An antibody Fv against a fungal Apple domain

The target was an Apple domain-containing protein from Diaporthales, possibly a single domain of it, and the binder was an antibody Fv.

Target sequence: MRSILLLASFSAAALAVTSTEANSATCVTSSASSTDTATWTIDYALVDAPVTGTGYDIEPSFVAAYGFNNTMQLSITHDSNATDYASFKCQFACNGNQGCVAFFGRFVNVNTDEENYECLSFKTLLDESSFTTSTSNMAVGGFNKLCS

Starting binder: VH: QVQLTESGPGLVAPSQSLSITCTVSGFSLTRSLVHWVRQPPGKGLEWLVVILNNDNKYYNSALKSRLSISKDNSKSQVFLKMNSLQTDDTAMYYCARESPTTYWGQGTTLTVSS VL: DIELTQSPATLSVTPGDSVSLSCRASQSIRSHLHWYQQKSHESPRLLIKYASESVSGIPSRFSGSGSGTDFTLSINSVETEDFGMYFCQQLNRFPFTFGGGTKLEIK

A model of the two together, with the target as the first chain:
Amino acid sequence: MRSILLLASFSAAALAVTSTEANSATCVTSSASSTDTATWTIDYALVDAPVTGTGYDIEPSFVAAYGFNNTMQLSITHDSNATDYASFKCQFACNGNQGCVAFFGRFVNVNTDEENYECLSFKTLLDESSFTTSTSNMAVGGFNKLCS
Amino acid sequence: QVQLTESGPGLVAPSQSLSITCTVSGFSLTRSLVHWVRQPPGKGLEWLVVILNNDNKYYNSALKSRLSISKDNSKSQVFLKMNSLQTDDTAMYYCARESPTTYWGQGTTLTVSS
Amino acid sequence: DIELTQSPATLSVTPGDSVSLSCRASQSIRSHLHWYQQKSHESPRLLIKYASESVSGIPSRFSGSGSGTDFTLSINSVETEDFGMYFCQQLNRFPFTFGGGTKLEIK
Repeated sequence: MRSILLLASFSAAALAVTSTEANSATCVTSSASSTDTATWTIDYALVDAPVTGTGYDIEPSFVAAYGFNNTMQLSITHDSNATDYASFKCQFACNGNQGCVAFFGRFVNVNTDEENYECLSFKTLLDESSFTTSTSNMAVGGFNKLCS
Repeated sequence: QVQLTESGPGLVAPSQSLSITCTVSGFSLTRSLVHWVRQPPGKGLEWLVVILNNDNKYYNSALKSRLSISKDNSKSQVFLKMNSLQTDDTAMYYCARESPTTYWGQGTTLTVSS
Repeated sequence: DIELTQSPATLSVTPGDSVSLSCRASQSIRSHLHWYQQKSHESPRLLIKYASESVSGIPSRFSGSGSGTDFTLSINSVETEDFGMYFCQQLNRFPFTFGGGTKLEIK
């Protein structure tokens, strides 16, 4: 009796997991949702920023939940005019991670001798809820994999 | 499949200009980065410049005043120009694709001699 | 500019020996280091990317390790086709400098 109820509870949880998996899109449709496709992108679309400019970041809790543990870093600063190179490399860093469907680029330690570019890869798509404006970092942008 | 082939003048007099062409096949210049690298005879490698898929360019600052790079996506060609050649510009010149994976051309020799 | 110092300059070995080649950066390059092989009269060939990642078509006897400033290319049981020059390159910051190379030659 009690074991059957526990199995029924697991069955309901399994159905919920199945519903969650059905809601876990791994790509976005092209151009219909993006007005600012960066000219350097290959198979990724820009995610709308929560603010105008660079004053935002990825939520630390989002990184912890869905991030890969292999952040790519370049010793490039926000004023080096090298953002397109760094961003191009970031998309291929994501491509190299099995299951990566989104990436986020940022500058950290801004205006210090330790300033660098970071590329964060993600196992799930980004949206505006993935971001925070409470940061001293400078965003380059978030990108979602396009459905081919 | 992926192939890069450099072609250039071979021999050039000092103070003249160099123009070298990299012809690519098996990939699109709209989806890749291409670098130029040179190697003086019996010496190491020196990075010169990269051109991105979107035509943005980043030069080795030590040579930037003498270098220019351009490309023609429809002809699958990348062009390197260098002005004010000196004898120490004598080298093998390579083009190389960086992404998605690295491939090098066979190289073309430039000799700068009077 | 980031300097890459390769050592030794020359390494003389017998086929079947295992060897290690060193590349040291003047400042941290994270893991943004590639290893290349260059045989006489040939263009460089990529052996290892991002310090330790394998490259399709490269024999498994080649491996890379290290991060930050100190990097090693290892060749387990050297074969006769392995003799030549070995270069490291950093792609962490412009300009993308190379090491001076290590010559691997038959003893």

The site centred on a helix bearing D84, Y85, F88, K89 and F92, flanked by W40, I42 and D43 on one side and the M72–S75 strand and loop on the other. Binder residues are prefixed H: (heavy) or L: (light) and numbered sequentially along each chain; target residues have no prefix. Nothing was measured in a laboratory: structures and outcomes alike were computed.

In the first trial, with H:N53P/L:R30F/L:L91D, binding was expected to increase greatly over the start. In CDR-L3, aspartate replaced a leucine that had only grazed the helix, forming a salt bridge with K89 and a backbone-mediated hydrogen bond with Y85. In CDR-L1, phenylalanine gave up arginine's hydrogen bond to Q73 but spread across Q73, L74, S75 and N116. In CDR-H2, proline lost a bond to the W40 backbone while still resting against W40 and F88. Charge pairing and broader packing plausibly both helped, and this became the running best.

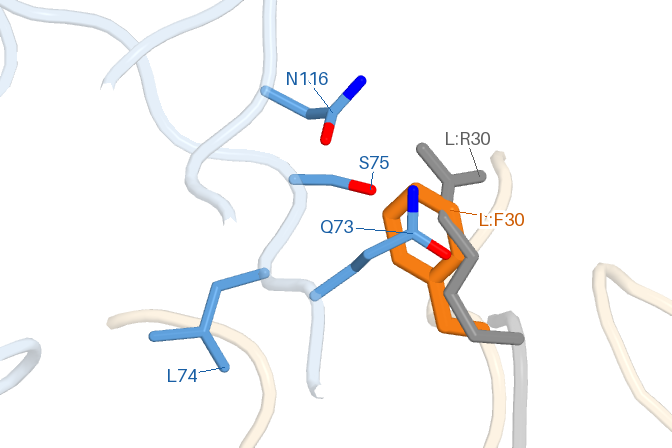
L:R30F beside Q73, L74, S75 and N116, with the old side chain gray, the new one orange and target residues blue. Throughout, dashed lines are the polar contacts of just the one model drawn; only those that persist from model to model count as bonds in the text.

The binder bearing H:R31L/H:N56S/L:N92D was predicted to underperform the running best by a wide margin. CDR-H1 lost its salt bridge to D43, H:56 its hydrogen bond to D84, and L:92 its hold on L74 and S75. The binder also shifted, obscuring which loss mattered.

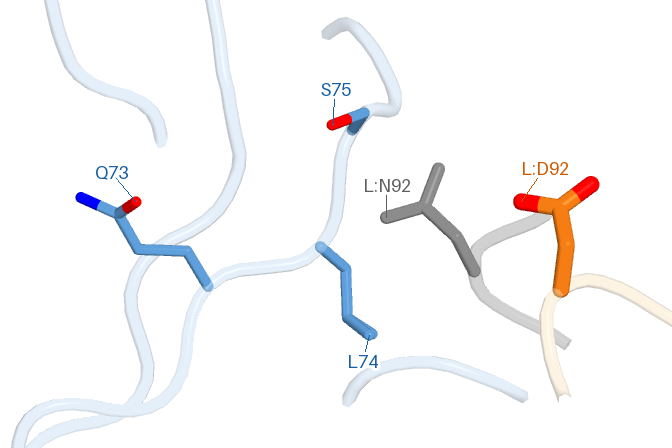
L:N92D with Q73, L74 and S75.

With H:S99G/H:P100V/L:H32N/L:N92D, the binder appeared in the prediction to bind more tightly. In CDR-H3, glycine remained marginal, but valine reached N95 and G96, where proline had made no lasting contact. L:N32 shed histidine's packing against M72 and L74 but kept the bond to the Q73 backbone. This time L:D92 bonded to both the backbone and side chain of S75, so its effect evidently depended on context. All four mutations were carried forward into the running best.

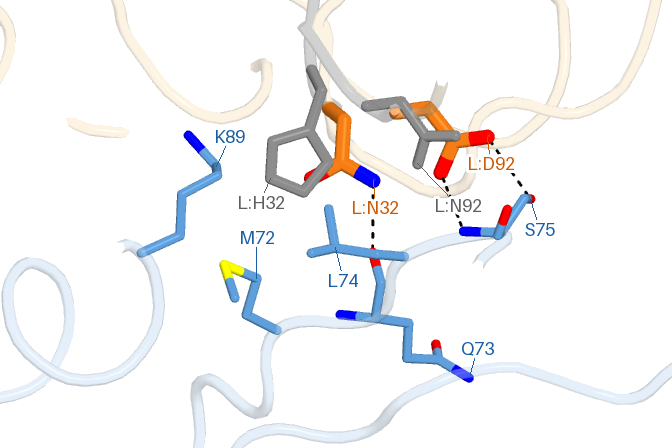
L:N92D and L:H32N with M72, Q73, L74, S75 and K89.

Provided H:P53G/H:G99S/L:F30Y/L:F96Y was present, the binder's modelled hold loosened greatly. The tyrosines added hydrogen bonds to N116 and Y85, and serine merely brushed the helix. However, H:G53 left I42 and F88, and the salt bridge from H:E98 to K89 disappeared. The new bonds apparently could not repay those losses.

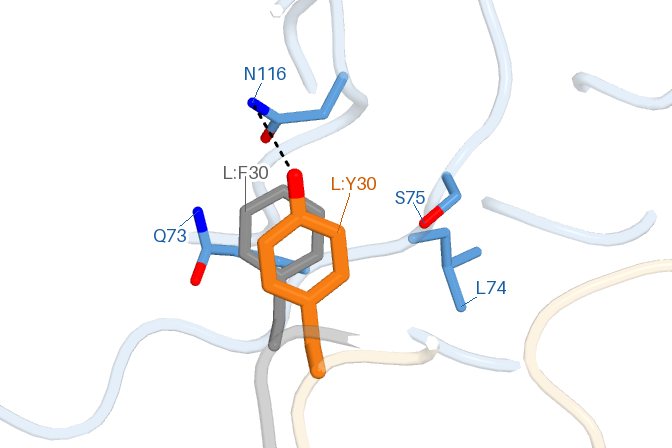
L:F30Y with Q73, L74, S75 and N116.

Versus the running best, H:P53G/H:V100P/L:F94L was predicted to be the weaker binder. Glycine again gave up the packing against I42 and F88, proline exchanged N95 and G96 for F92, and leucine lost the ring's contact with Y85. Reduced nonpolar contact was a likely cause.

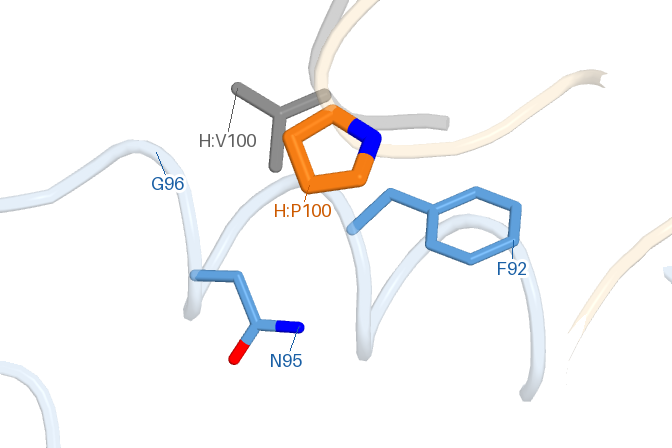
H:V100P with F92, N95 and G96.

For H:R31V/H:P53V/H:V100H, binding was expected to be weaker than the running best's. H:V53 preserved proline's contacts. H:V31 still met I42 but could not pair with D43, and histidine only skimmed the surface that valine had covered, making these the likelier liabilities.

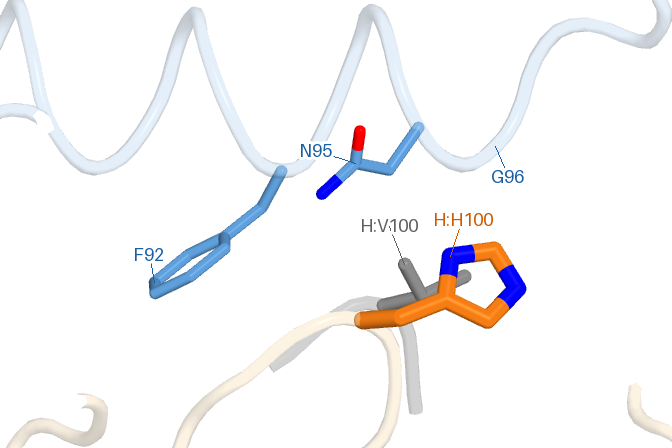
H:V100H with F92, N95 and G96.

With H:N54L/H:N56D/L:D92N, predicted binding decreased. Both CDR-H2 asparagines had hydrogen-bonded to D84. Leucine could not, and moved to T39, while aspartate put a negative charge beside D84's own. L:N92 kept bonds to S75, pointing suspicion toward the heavy chain, although L:F30 also lost some packing.

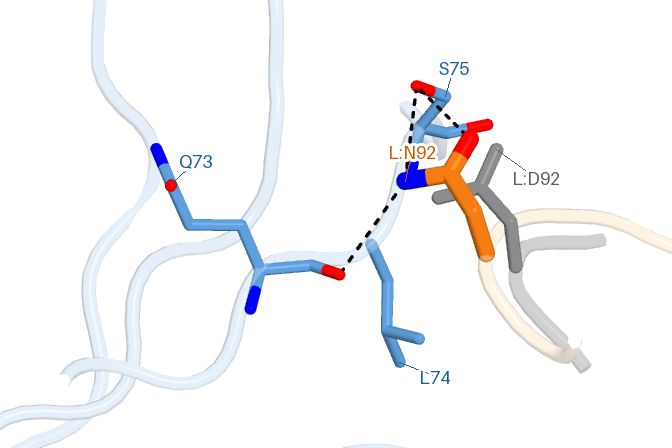
L:D92N with Q73, L74 and S75.

The binder bearing H:N54V/H:N56S/L:N32H/L:D92T underperformed the running best in the prediction, and docked differently. The mutated positions lost their bonds to D84, Q73 and S75, with histidine now lying against K89, F92 and A93. Removing polar anchors from both chains may have permitted the move.

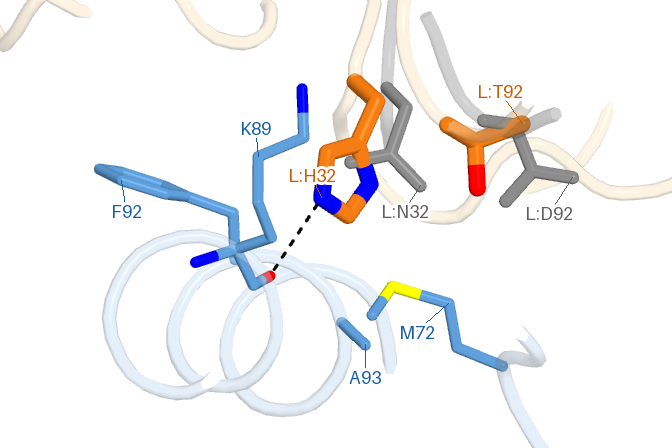
L:N32H and L:D92T with M72, K89, F92 and A93, the old binder laid onto the new pose.

With H:S32L/H:G99A/L:F94L, the computed binding appeared less tight. H:L32 gained contact with F92, alanine made no lasting contact, and L:L94 still met Y85. Nearby, H:L33 lost Y85 and F92, and H:L52 lost F88, suggesting that added bulk had unsettled the existing fit.

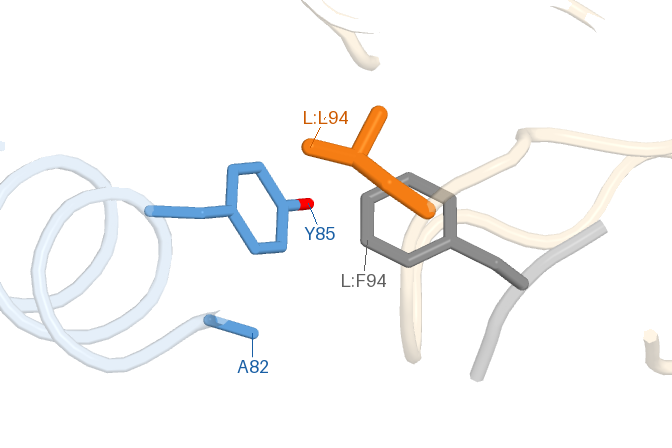
L:F94L with A82 and Y85.

Given H:S32Y/H:L33A/L:D92G/L:F96M, the hold was predicted to loosen. Tyrosine reached F92, but the shortened H:33 retained only F88, and methionine scarcely met Y85. Glycine kept just a backbone bond to S75. Thinner coverage of the helix's aromatic rings was a plausible explanation.

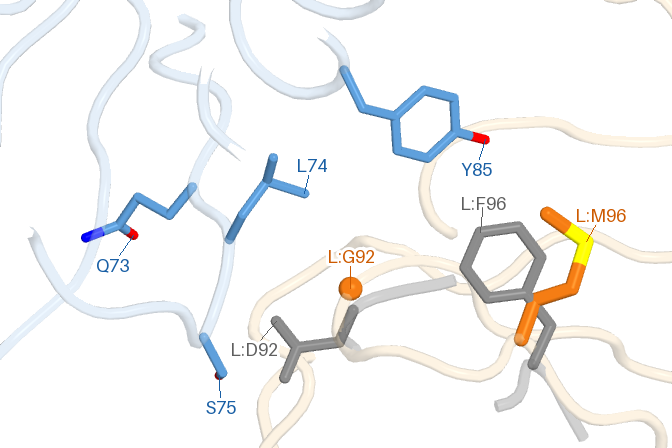
L:D92G and L:F96M with Q73, L74, S75 and Y85.

Versus the running best, H:Y58F/L:S28G/L:F30Y/L:D92G was predicted to be about as good a binder, and it was not carried forward. H:F58 lost the hydroxyl's bonds to N81 and D84 but lay against N81, A82 and Y85. L:S28 had been peripheral, L:Y30 covered the same patch as phenylalanine, and L:G92 retained a backbone bond to S75. These positions seemed tolerant, though gains and losses could have cancelled.

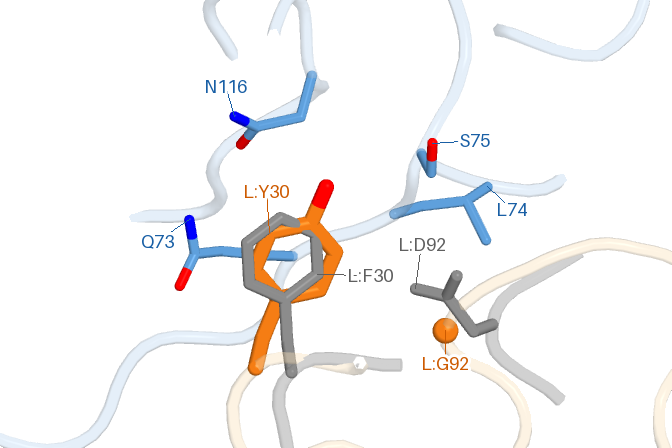
L:F30Y and L:D92G with Q73, L74, S75 and N116.

For H:R31F/H:L33G/H:N54K/L:D91G, the expected binding was much weaker. Phenylalanine kept I42 but lost D43, H:G33 all but left the aromatic helix face, and lysine lay near W40 and T41 without pairing with D84. L:G91 forfeited the K89 salt bridge. Charge pairing and packing thus suffered together.

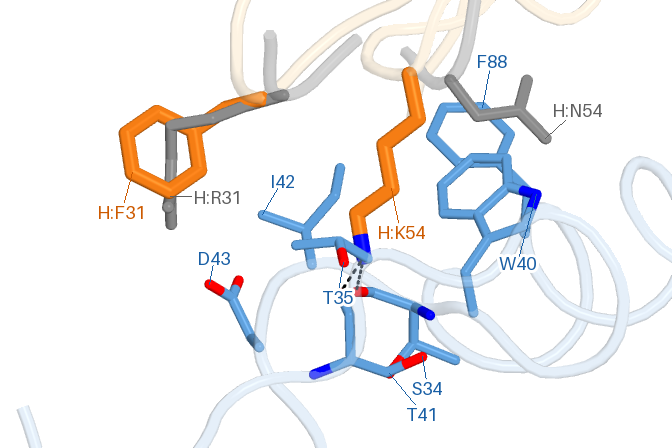
H:N54K and H:R31F with W40, T41, I42, D43, F88 and nearby residues.

Once H:E98Y/L:D91W/L:F94L was introduced, predicted binding fell sharply. Both acids that had paired with K89 were gone. Tyrosine lay against K89 and F92, tryptophan made a backbone-mediated bond with K89, and leucine barely reached Y85. Aromatic bulk seemed a poor substitute for countering the lysine's charge.

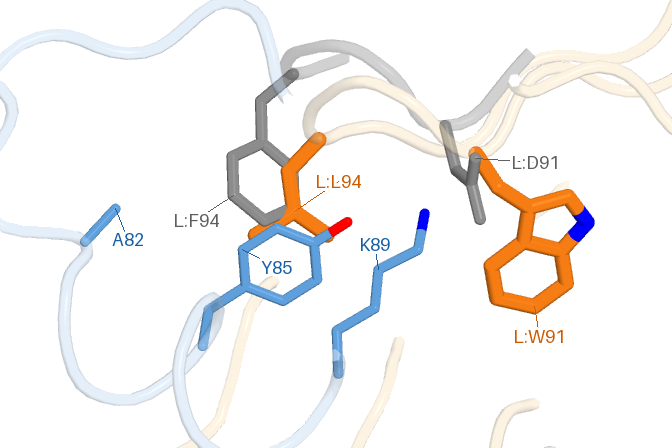
L:D91W and L:F94L with A82, Y85 and K89.

The binder bearing H:T30Q/H:R31S/H:L33D/L:Y50W was expected to underperform the running best. Glutamine made no lasting contact, serine lost I42 and D43, and aspartate, ill suited to an aromatic surface, kept only F88. In CDR-L2, tryptophan traded M72 and a hydrogen bond to K89 for packing against K89, F92 and A93. CDR-H2 lost packing too, so the cost was probably shared.

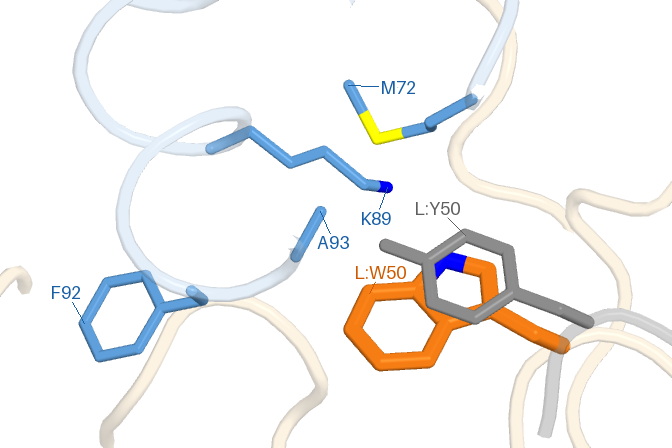
L:Y50W with M72, K89, F92 and A93.

With H:N54T/L:F30Y/L:N32R, the modelled binding appeared less tight. Threonine kept F88 but lost the D84 bond. Tyrosine bonded to N116 while leaving L74 and S75. Arginine exchanged the Q73 backbone bond for contact with M72 and L74, and brought a positive charge near K89, where repulsion was likely.

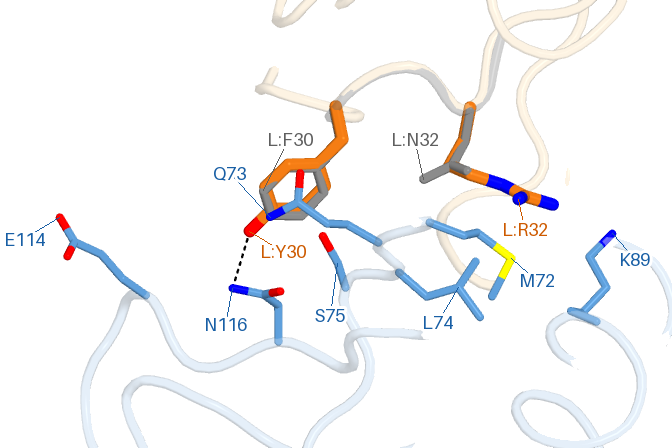
L:F30Y and L:N32R with M72–S75, K89, E114 and N116.

Provided H:R31I/L:S28F/L:F30I/L:N32L was present, the predicted hold loosened greatly, and the binder settled in another orientation. H:I31 lost I42 and D43, while the now greasier CDR-L1 left Q73 for N70, M72, A93 and G96. Hydrophobicity alone apparently could not replace contacts that fixed the loops in place.

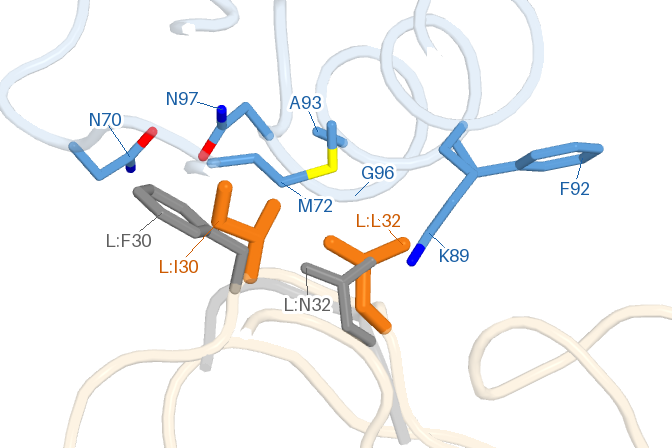
L:F30I and L:N32L with N70, M72, A93, G96 and nearby residues, the old binder laid onto the new pose.

Versus the running best, H:N54V/H:V100Y/L:F30N/L:D91Q was predicted to be a far weaker binder. Valine left D84 and F88 for T39, and tyrosine kept only G96. Asparagine met Q73 and bonded to S75 but covered less than the ring had. Glutamine reduced the K89 salt bridge to a neutral hydrogen bond, again suggesting that charge mattered there.

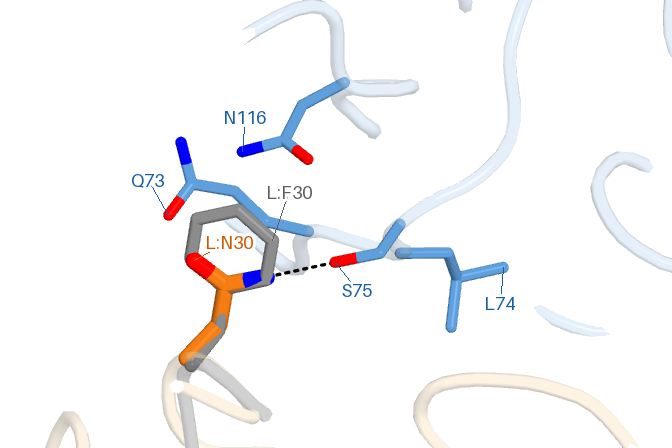
L:F30N with Q73, L74, S75 and N116.

The best design overall came from the third trial and carried H:N53P/H:S99G/H:P100V/L:R30F/L:H32N/L:L91D/L:N92D. It was predicted to bind far better than the start, with a confidently modelled interface.

Final binder: VH: QVQLTESGPGLVAPSQSLSITCTVSGFSLTRSLVHWVRQPPGKGLEWLVVILPNDNKYYNSALKSRLSISKDNSKSQVFLKMNSLQTDDTAMYYCAREGVTTYWGQGTTLTVSS VL: DIELTQSPATLSVTPGDSVSLSCRASQSIFSNLHWYQQKSHESPRLLIKYASESVSGIPSRFSGSGSGTDFTLSINSVETEDFGMYFCQQDDRFPFTFGGGTKLEIK

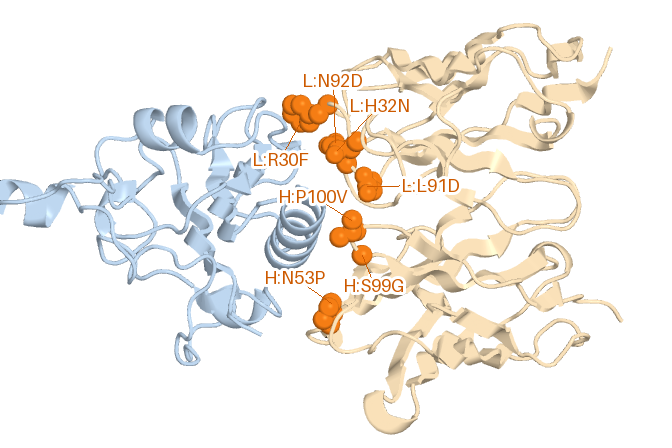
The final complex, target pale blue and binder pale orange, with side chains that differ from the start as orange spheres.

Because mutations always came in groups, each positional preference remained an inference. The predictions favored matching the target's charges: acids at L:91 and H:98 for K89, arginine at H:31 for D43, and neutral hydrogen-bond donors, here asparagines, at H:54 and H:56 for D84. They favored nonpolar cover for Y85, F88 and F92, supplied by leucines at H:33 and H:52, proline at H:53 and phenylalanines at L:94 and L:96, with a compact valine at H:100 against N95 and G96. Along Q73–S75 they favored an aromatic ring at L:30, asparagine at L:32 and a backbone bond from L:92, whose side chain seemed less critical. They disfavored like charges beside D84 or K89, smaller residues at H:33, glycine at H:53, extra bulk at H:32, and trading a salt bridge for hydrophobic contact.